# Fitting a nanobody to the KH-like domain of Der

The target is the KH-like domain of the GTPase Der from Desulfitobacterium hafniense: TRVATATLNTLVREWVHLNPPPTDKGRRLKVLYATQVGVKPPTFVFFVNDHELMHFSYRRYLENQLRSSFGFEGSPIRMIVRQKD

The starting binder is a nanobody: QVQLVESGGGLVQAGGSLRLSCAASGRTSSIYAMGWFRRAPGKEREFVATINWNSGSTFYTDSVKGRFTISRDHAKNTVSLQMNSLRPEDTAVYYCAALVILYSGSGSTTRIYWGQGTRVTVSA

Computed backbone of the complex, before any changes:
Amino acid sequence: TRVATATLNTLVREWVHLNPPPTDKGRRLKVLYATQVGVKPPTFVFFVNDHELMHFSYRRYLENQLRSSFGFEGSPIRMIVRQKD
Amino acid sequence: QVQLVESGGGLVQAGGSLRLSCAASGRTSSIYAMGWFRRAPGKEREFVATINWNSGSTFYTDSVKGRFTISRDHAKNTVSLQMNSLRPEDTAVYYCAALVILYSGSGSTTRIYWGQGTRVTVSA
Repeated sequence: TRVATATLNTLVREWVHLNPPPTDKGRRLKVLYATQVGVKPPTFVFFVNDHELMHFSYRRYLENQLRSSFGFEGSPIRMIVRQKD
Repeated sequence: QVQLVESGGGLVQAGGSLRLSCAASGRTSSIYAMGWFRRAPGKEREFVATINWNSGSTFYTDSVKGRFTISRDHAKNTVSLQMNSLRPEDTAVYYCAALVILYSGSGSTTRIYWGQGTRVTVSA
């Protein structure tokens, strides 16, 4: 199943704002844009300010939100984090 | 399952104050964070403020910093938004949100619950 890009980005903004990423050395992860690039398995690319700020626990949070929002509980999904410069 | 009920909206003149409240009921023991979003006429819903339920750590959108204060009351399962120095640009329907994380043996389920909203109108 493919998730519309506009829907995904609206939800991601809400997920990130309600639970802001922690700061790391005075810097905070910013999620700029997300899109789905695959379906078997569902594969999502998150474009961020600095990919090194995407720590394991926050990555898990975003994966859990994808699963609960789009019905992927118990299913493999793939998340790719890319730095946009 | 969590239900959220907002209250405290109304009509106020610019420069005035209002206090919004949001009471959470249901399975509230798993609330991780609560916050406020708003939707102005003709615009998309935007973030206003959030508070981490356990730590009390807060975060605000830039346009409300110094004017709005979010707080929580664990005993009443209530989040509040004190809105001071209100401007016409603050006119919107304000929505309460609760982030719930439920842990199970093999993982976790994460959900956001929303209230129906409370209208705030700030007249010039």

The site spans two helical stretches of the target, around E14 to L18 and Y61 to S68, and a loop carrying N19 and P20. Target L18 lies among binder F37, T50, A97, L99 and I112, while binder E44 and R45 form salt bridges with target R13 and E14. Numbering is sequential along each chain and follows no antibody scheme.

All structures and outcomes here are computed rather than measured, and real binding may differ. Each mutant edits the running best, initially the starting binder, and is compared with it.

## 1. L99->H

Q: What does L99->H do in CDR3?

A: The mutant is far less likely to bind, by the model. Leucine rests against target L18, N19 and Y61, whereas histidine leaves the binder without a reliable placement. A rigid, polar ring may fit poorly among these largely hydrophobic neighbors.

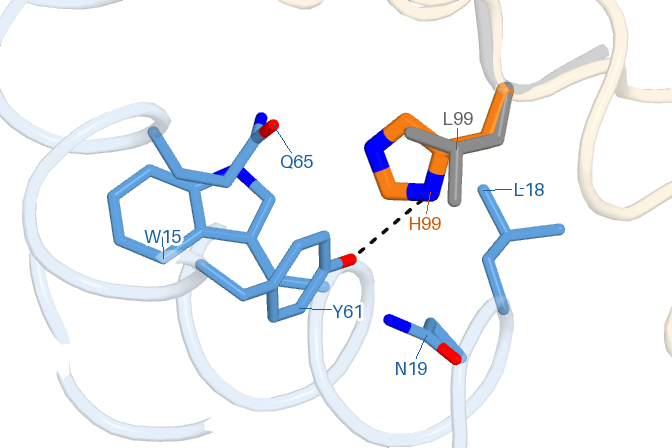
L99->H near target L18, N19 and Y61, with the old side chain gray, the new one orange and target residues blue. Here and below, any dashes link polar atoms that lie close in one sampled model; the discussion ignores those that don't recur across predictions.

## 2. L99->Q + S108->A

Q: How does the CDR3 pair L99->Q + S108->A fare?

A: It is computed to be strongly unfavorable, and no convincing complex emerges. Glutamine would put an amide beside target L18, and alanine lacks the hydroxyl that hydrogen-bonds to target N64. Either edit could be responsible.

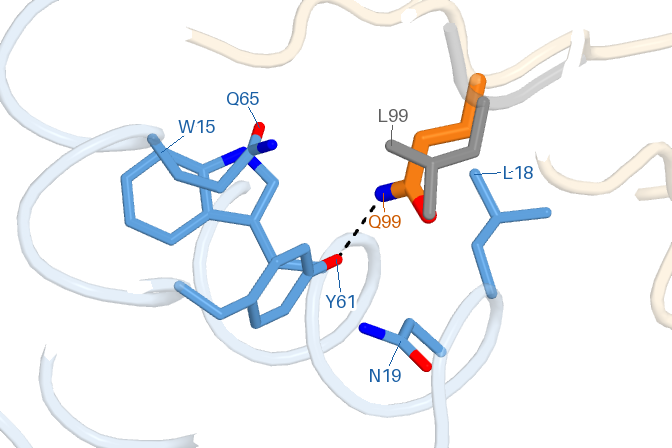
L99->Q with target L18, N19 and Y61.

## 3. T50->L

Q: What follows from T50->L in CDR2?

A: Binding becomes much less likely, by the model. Threonine touches target L18 and P20 and hydrogen-bonds to the L18 backbone. Leucine is larger and cannot make that bond, which may explain why the binder's position becomes uncertain.

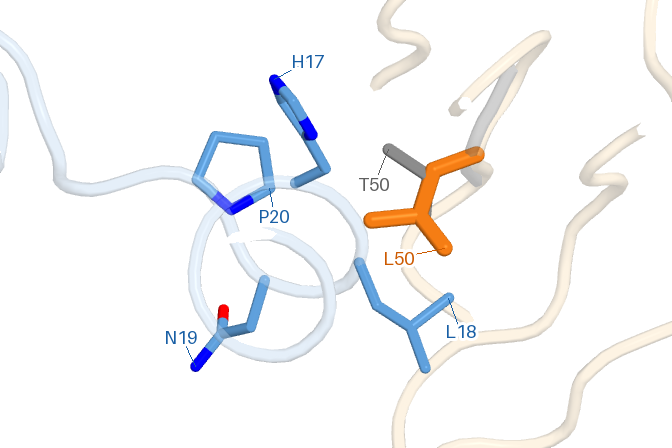
T50->L laid onto the earlier pose, beside target L18 and P20.

## 4. G35->I

Q: What happens when G35->I adds a side chain in CDR1?

A: The edit is computed to be highly unfavorable. Glycine only grazes target L18, and with isoleucine there is no dependable pose. The lack of a side chain probably leaves room for that target leucine.

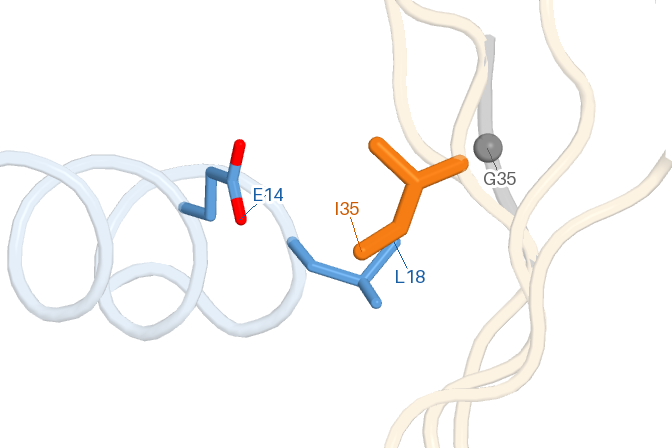
G35->I overlaid on the earlier pose, near target E14 and L18.

## 5. G35->V + I112->W

Q: What about G35->V + I112->W, in CDR1 and CDR3?

A: By the model, this mutant is far less likely to bind. Binder G35 borders target L18, and binder I112 lies against target W15 and L18. Enlarging both leaves the complex unresolved, perhaps through crowding at either position.

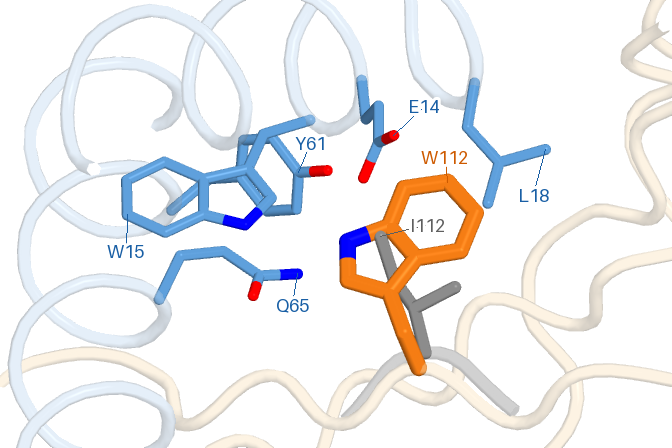
I112->W laid onto the earlier pose, with target W15 and L18.

## 6. T50->M

Q: How does T50->M, a flexible option in CDR2, compare?

A: It is computed to be very unfavorable, with no trustworthy pose. Like leucine, methionine adds bulk and drops the hydroxyl that bonds to the backbone of target L18. Both results suggest a need for something small and polar.

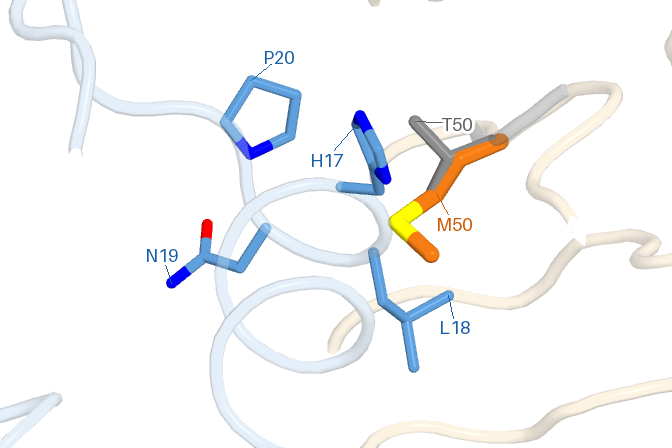
T50->M overlaid on the earlier pose, near target L18 and P20.

## 7. I112->K

Q: What is the effect of I112->K in CDR3?

A: The model makes binding far less likely and cannot place the binder with confidence. Isoleucine covers target W15 and L18, a hydrophobic patch where burying lysine's charge is probably costly.

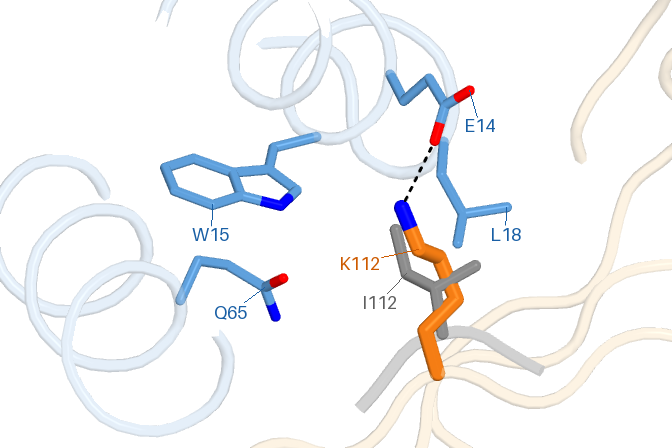
I112->K beside target W15 and L18.

## 8. N52->K + L99->A

Q: How does N52->K + L99->A, in CDR2 and CDR3, turn out?

A: The pair is computed to be strongly favorable and becomes the running best. Binder N52 has no consistent partner, but lysine lies along target N19 and P20 and hydrogen-bonds to the P20 backbone. Alanine gives up leucine's packing and merely brushes target L18.

Elsewhere, binder F59 meets target R28, binder T109 hydrogen-bonds to target N64, and the backbone of binder T110 bonds to target Q65, while the salt bridge to target R13 disappears. A smaller residue at 99 may let the surfaces settle together, but neither edit is tested alone.

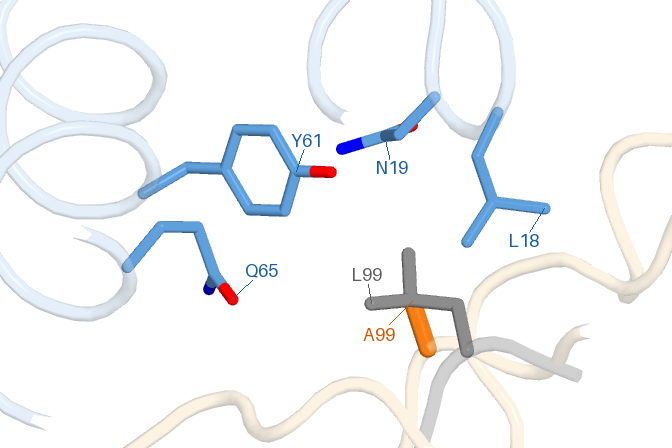
L99->A with target L18, N19 and Y61.

## 9. T110->I

Q: With K52 and A99 carried forward, what does T110->I do in CDR3?

A: The mutant is much less likely to bind, by the model. Isoleucine keeps the contact with target Y61 and the backbone bond to Q65, and also reaches target N19. However, binder T50 loses its hydrogen bond and packing around target L18 and P20, which plausibly outweighs the local gain.

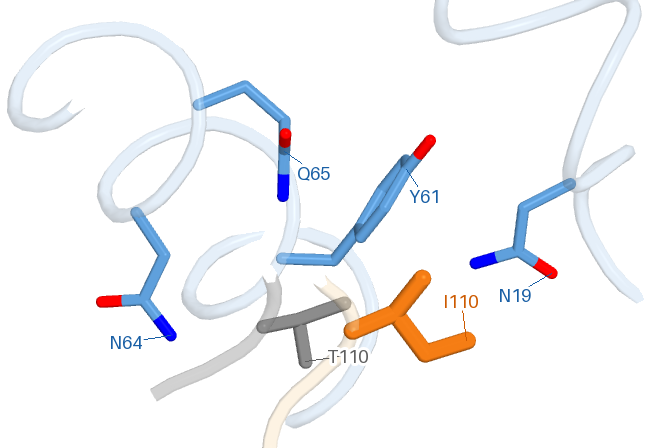
T110->I among target N19, Y61 and Q65.

## 10. Y32->I

Q: What comes of Y32->I in CDR1?

A: This mutant is more likely to bind, by the model, and takes over as the running best. Tyrosine leans on target N19, while isoleucine scarcely reaches it. The contacts do not explain the gain.

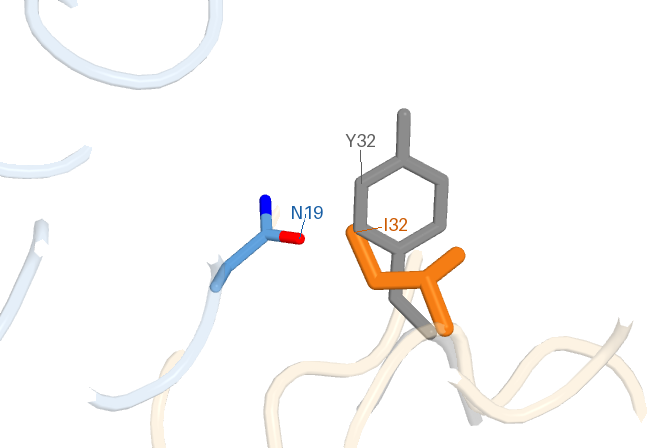
Y32->I next to target N19.

## 11. R111->G

Q: With I32 now included, how does R111->G in CDR3 fare?

A: It is computed to be unfavorable. Arginine's contact with target S68 vanishes, although binder A99 now rests on target L18. Glycine may also loosen the loop.

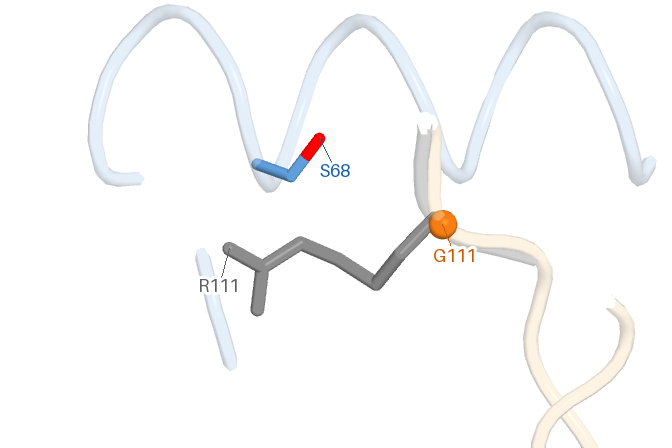
R111->G beside target S68.

## 12. K52->Q

Q: What happens when K52->Q removes a CDR2 charge?

A: The edit is computed to be about neutral, so K52 stays. Lysine's hydrogen bond to the backbone of target P20 gives way to glancing contacts with target L18, N19 and P20. That bond appears dispensable.

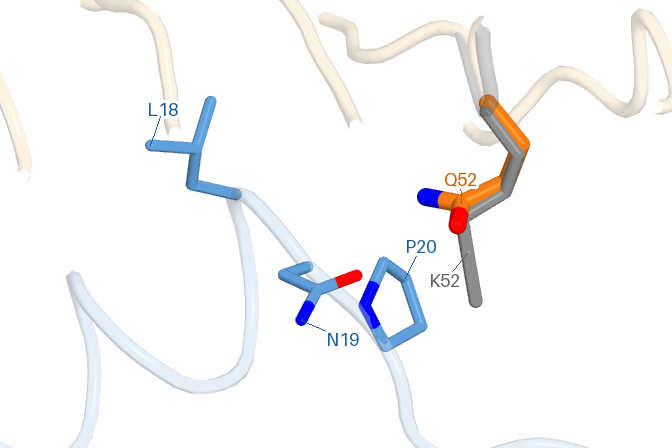
K52->Q with target L18, N19 and P20.

## 13. A98->F + T110->L

Q: What does A98->F + T110->L do in CDR3?

A: Binding is less likely, by the model. Phenylalanine loses alanine's faint contact with target L18, while leucine preserves threonine's contacts with target Y61 and Q65. The binder shifts and gains contacts, including a backbone bond from its S106 to target N64, but loses others, including the bond from its T50 to target L18. That loss may matter, though neither edit can be singled out.

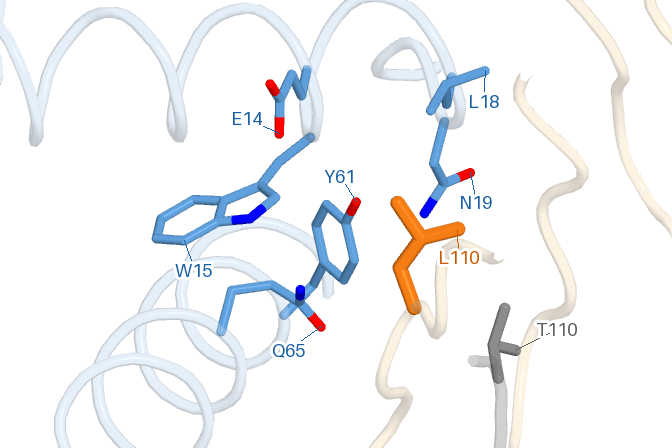
T110->L near target Y61 and Q65, with the old binder laid onto the new pose.

## 14. I32->R

Q: How does I32->R in CDR1 compare?

A: The mutant is about as likely to bind, by the model, and I32 remains. Isoleucine skims target N19, and arginine skims both N19 and Y61. Such light contact may explain why very different side chains are interchangeable.

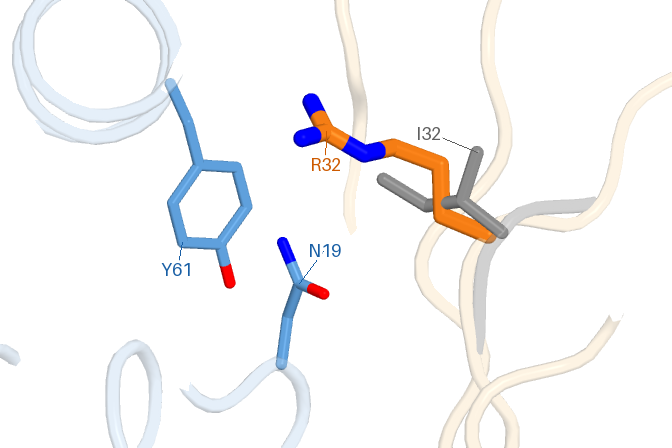
I32->R near target N19 and Y61.

## 15. A99->F

Q: What results from A99->F in CDR3?

A: It is computed to be severely unfavorable. Alanine just reaches target L18 and Y61, whereas phenylalanine yields no reliable complex. The ring probably needs more space than this spot offers.

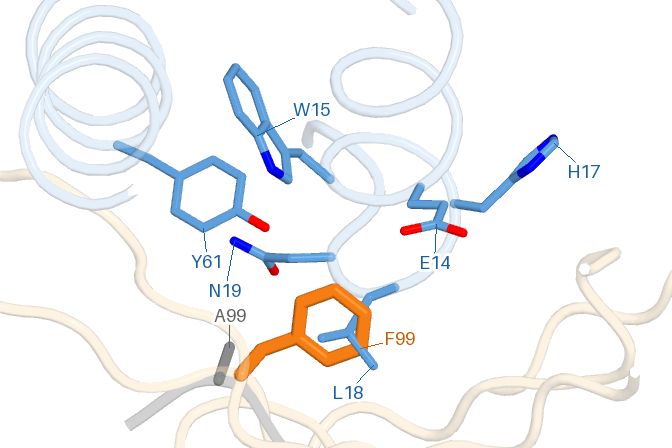
A99->F laid onto the earlier pose, among target L18, N19 and Y61.

## 16. T110->S

Q: What if T110->S trims a methyl group from CDR3?

A: The computed effect is roughly neutral, and T110 is kept. Threonine sits against target Y61 with a backbone bond to Q65, while serine hydrogen-bonds to target N64 and Q65. Polar bonding may compensate for the lost packing.

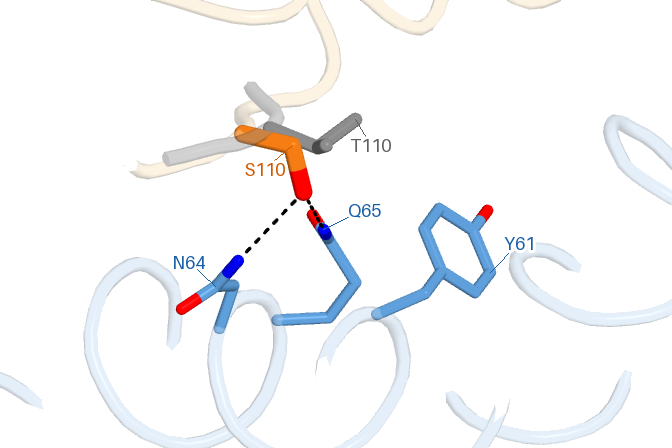
T110->S with target Y61, N64 and Q65.

## 17. A99->S + T110->W

Q: How does the CDR3 pair A99->S + T110->W perform?

A: By the model, the mutant is less likely to bind. Serine meets target L18 more fully than alanine, and tryptophan extends beyond target Y61 to R60 and N64, keeping the backbone bond to Q65. The added contacts do not explain the decline, though a buried hydroxyl or a bulky ring might.

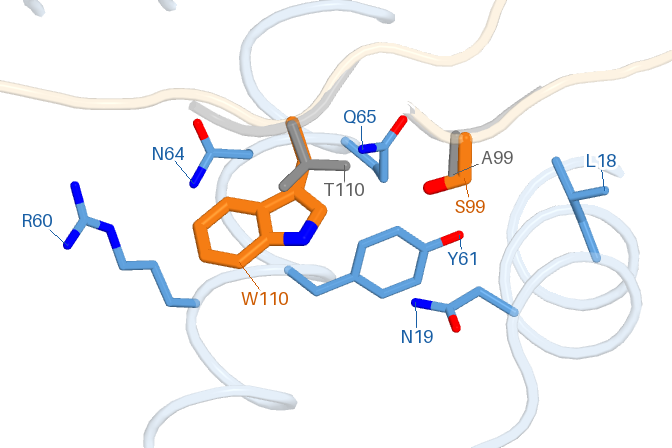
A99->S + T110->W near target L18, R60, Y61 and N64.

## 18. S104->G

Q: What does S104->G do in CDR3?

A: Binding is about equally likely, by the model, and the edit is not kept. Neither residue steadily touches the target, which fits the lack of change.

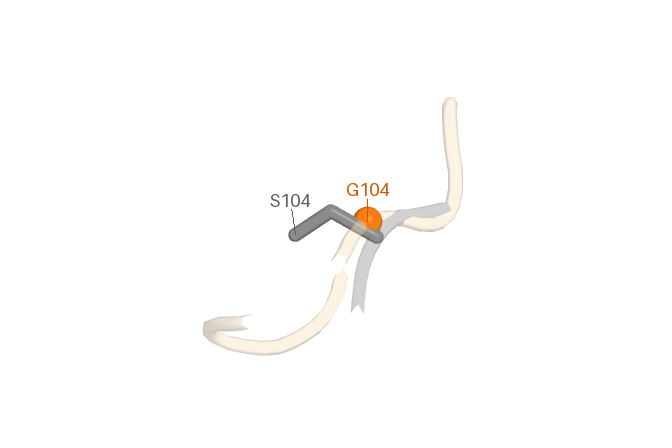
S104->G, with no target residue close enough to draw.

## The resulting design

The overall best is mutant 10, which carries Y32->I + N52->K + L99->A. By the model, it is far more likely to bind than the start, and its interface is confidently predicted.

Its sequence is: QVQLVESGGGLVQAGGSLRLSCAASGRTSSIIAMGWFRRAPGKEREFVATIKWNSGSTFYTDSVKGRFTISRDHAKNTVSLQMNSLRPEDTAVYYCAAAVILYSGSGSTTRIYWGQGTRVTVSA

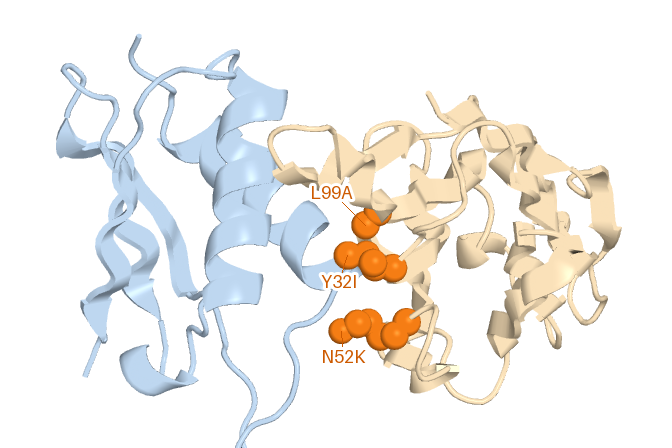
The whole final complex, with the target pale blue, the binder pale orange and side chains that differ from the start as orange spheres.

## What this target wants

The predictions favor an uncrowded, mostly hydrophobic seat for target L18, formed by binder F37, T50, A97 and I112. They favor glycine at 35, an uncharged aliphatic residue at 112, and threonine at 50 to bond with the target backbone. Alanine at 99 does best, with the caveat that it arrives together with K52.

Around this core, binder R45 pairs with target E14, and the binder's aromatic W114, F47 and F59 cover target E14, H17 and P20, respectively. Binder residues 108 to 111 follow the target helix from R60 to S68, with small, hydroxyl-bearing threonine or serine preferred at 110. Binder position 52 accepts lysine or glutamine, and 32 does better with isoleucine than tyrosine, with arginine about equal to isoleucine.

The predictions disfavor rings at 99, bulk at 35, larger hydrophobic residues at 50 or 110, lysine at 112 and glycine at 111. They also weigh against gaining contacts at the expense of binder T50's hold on target L18.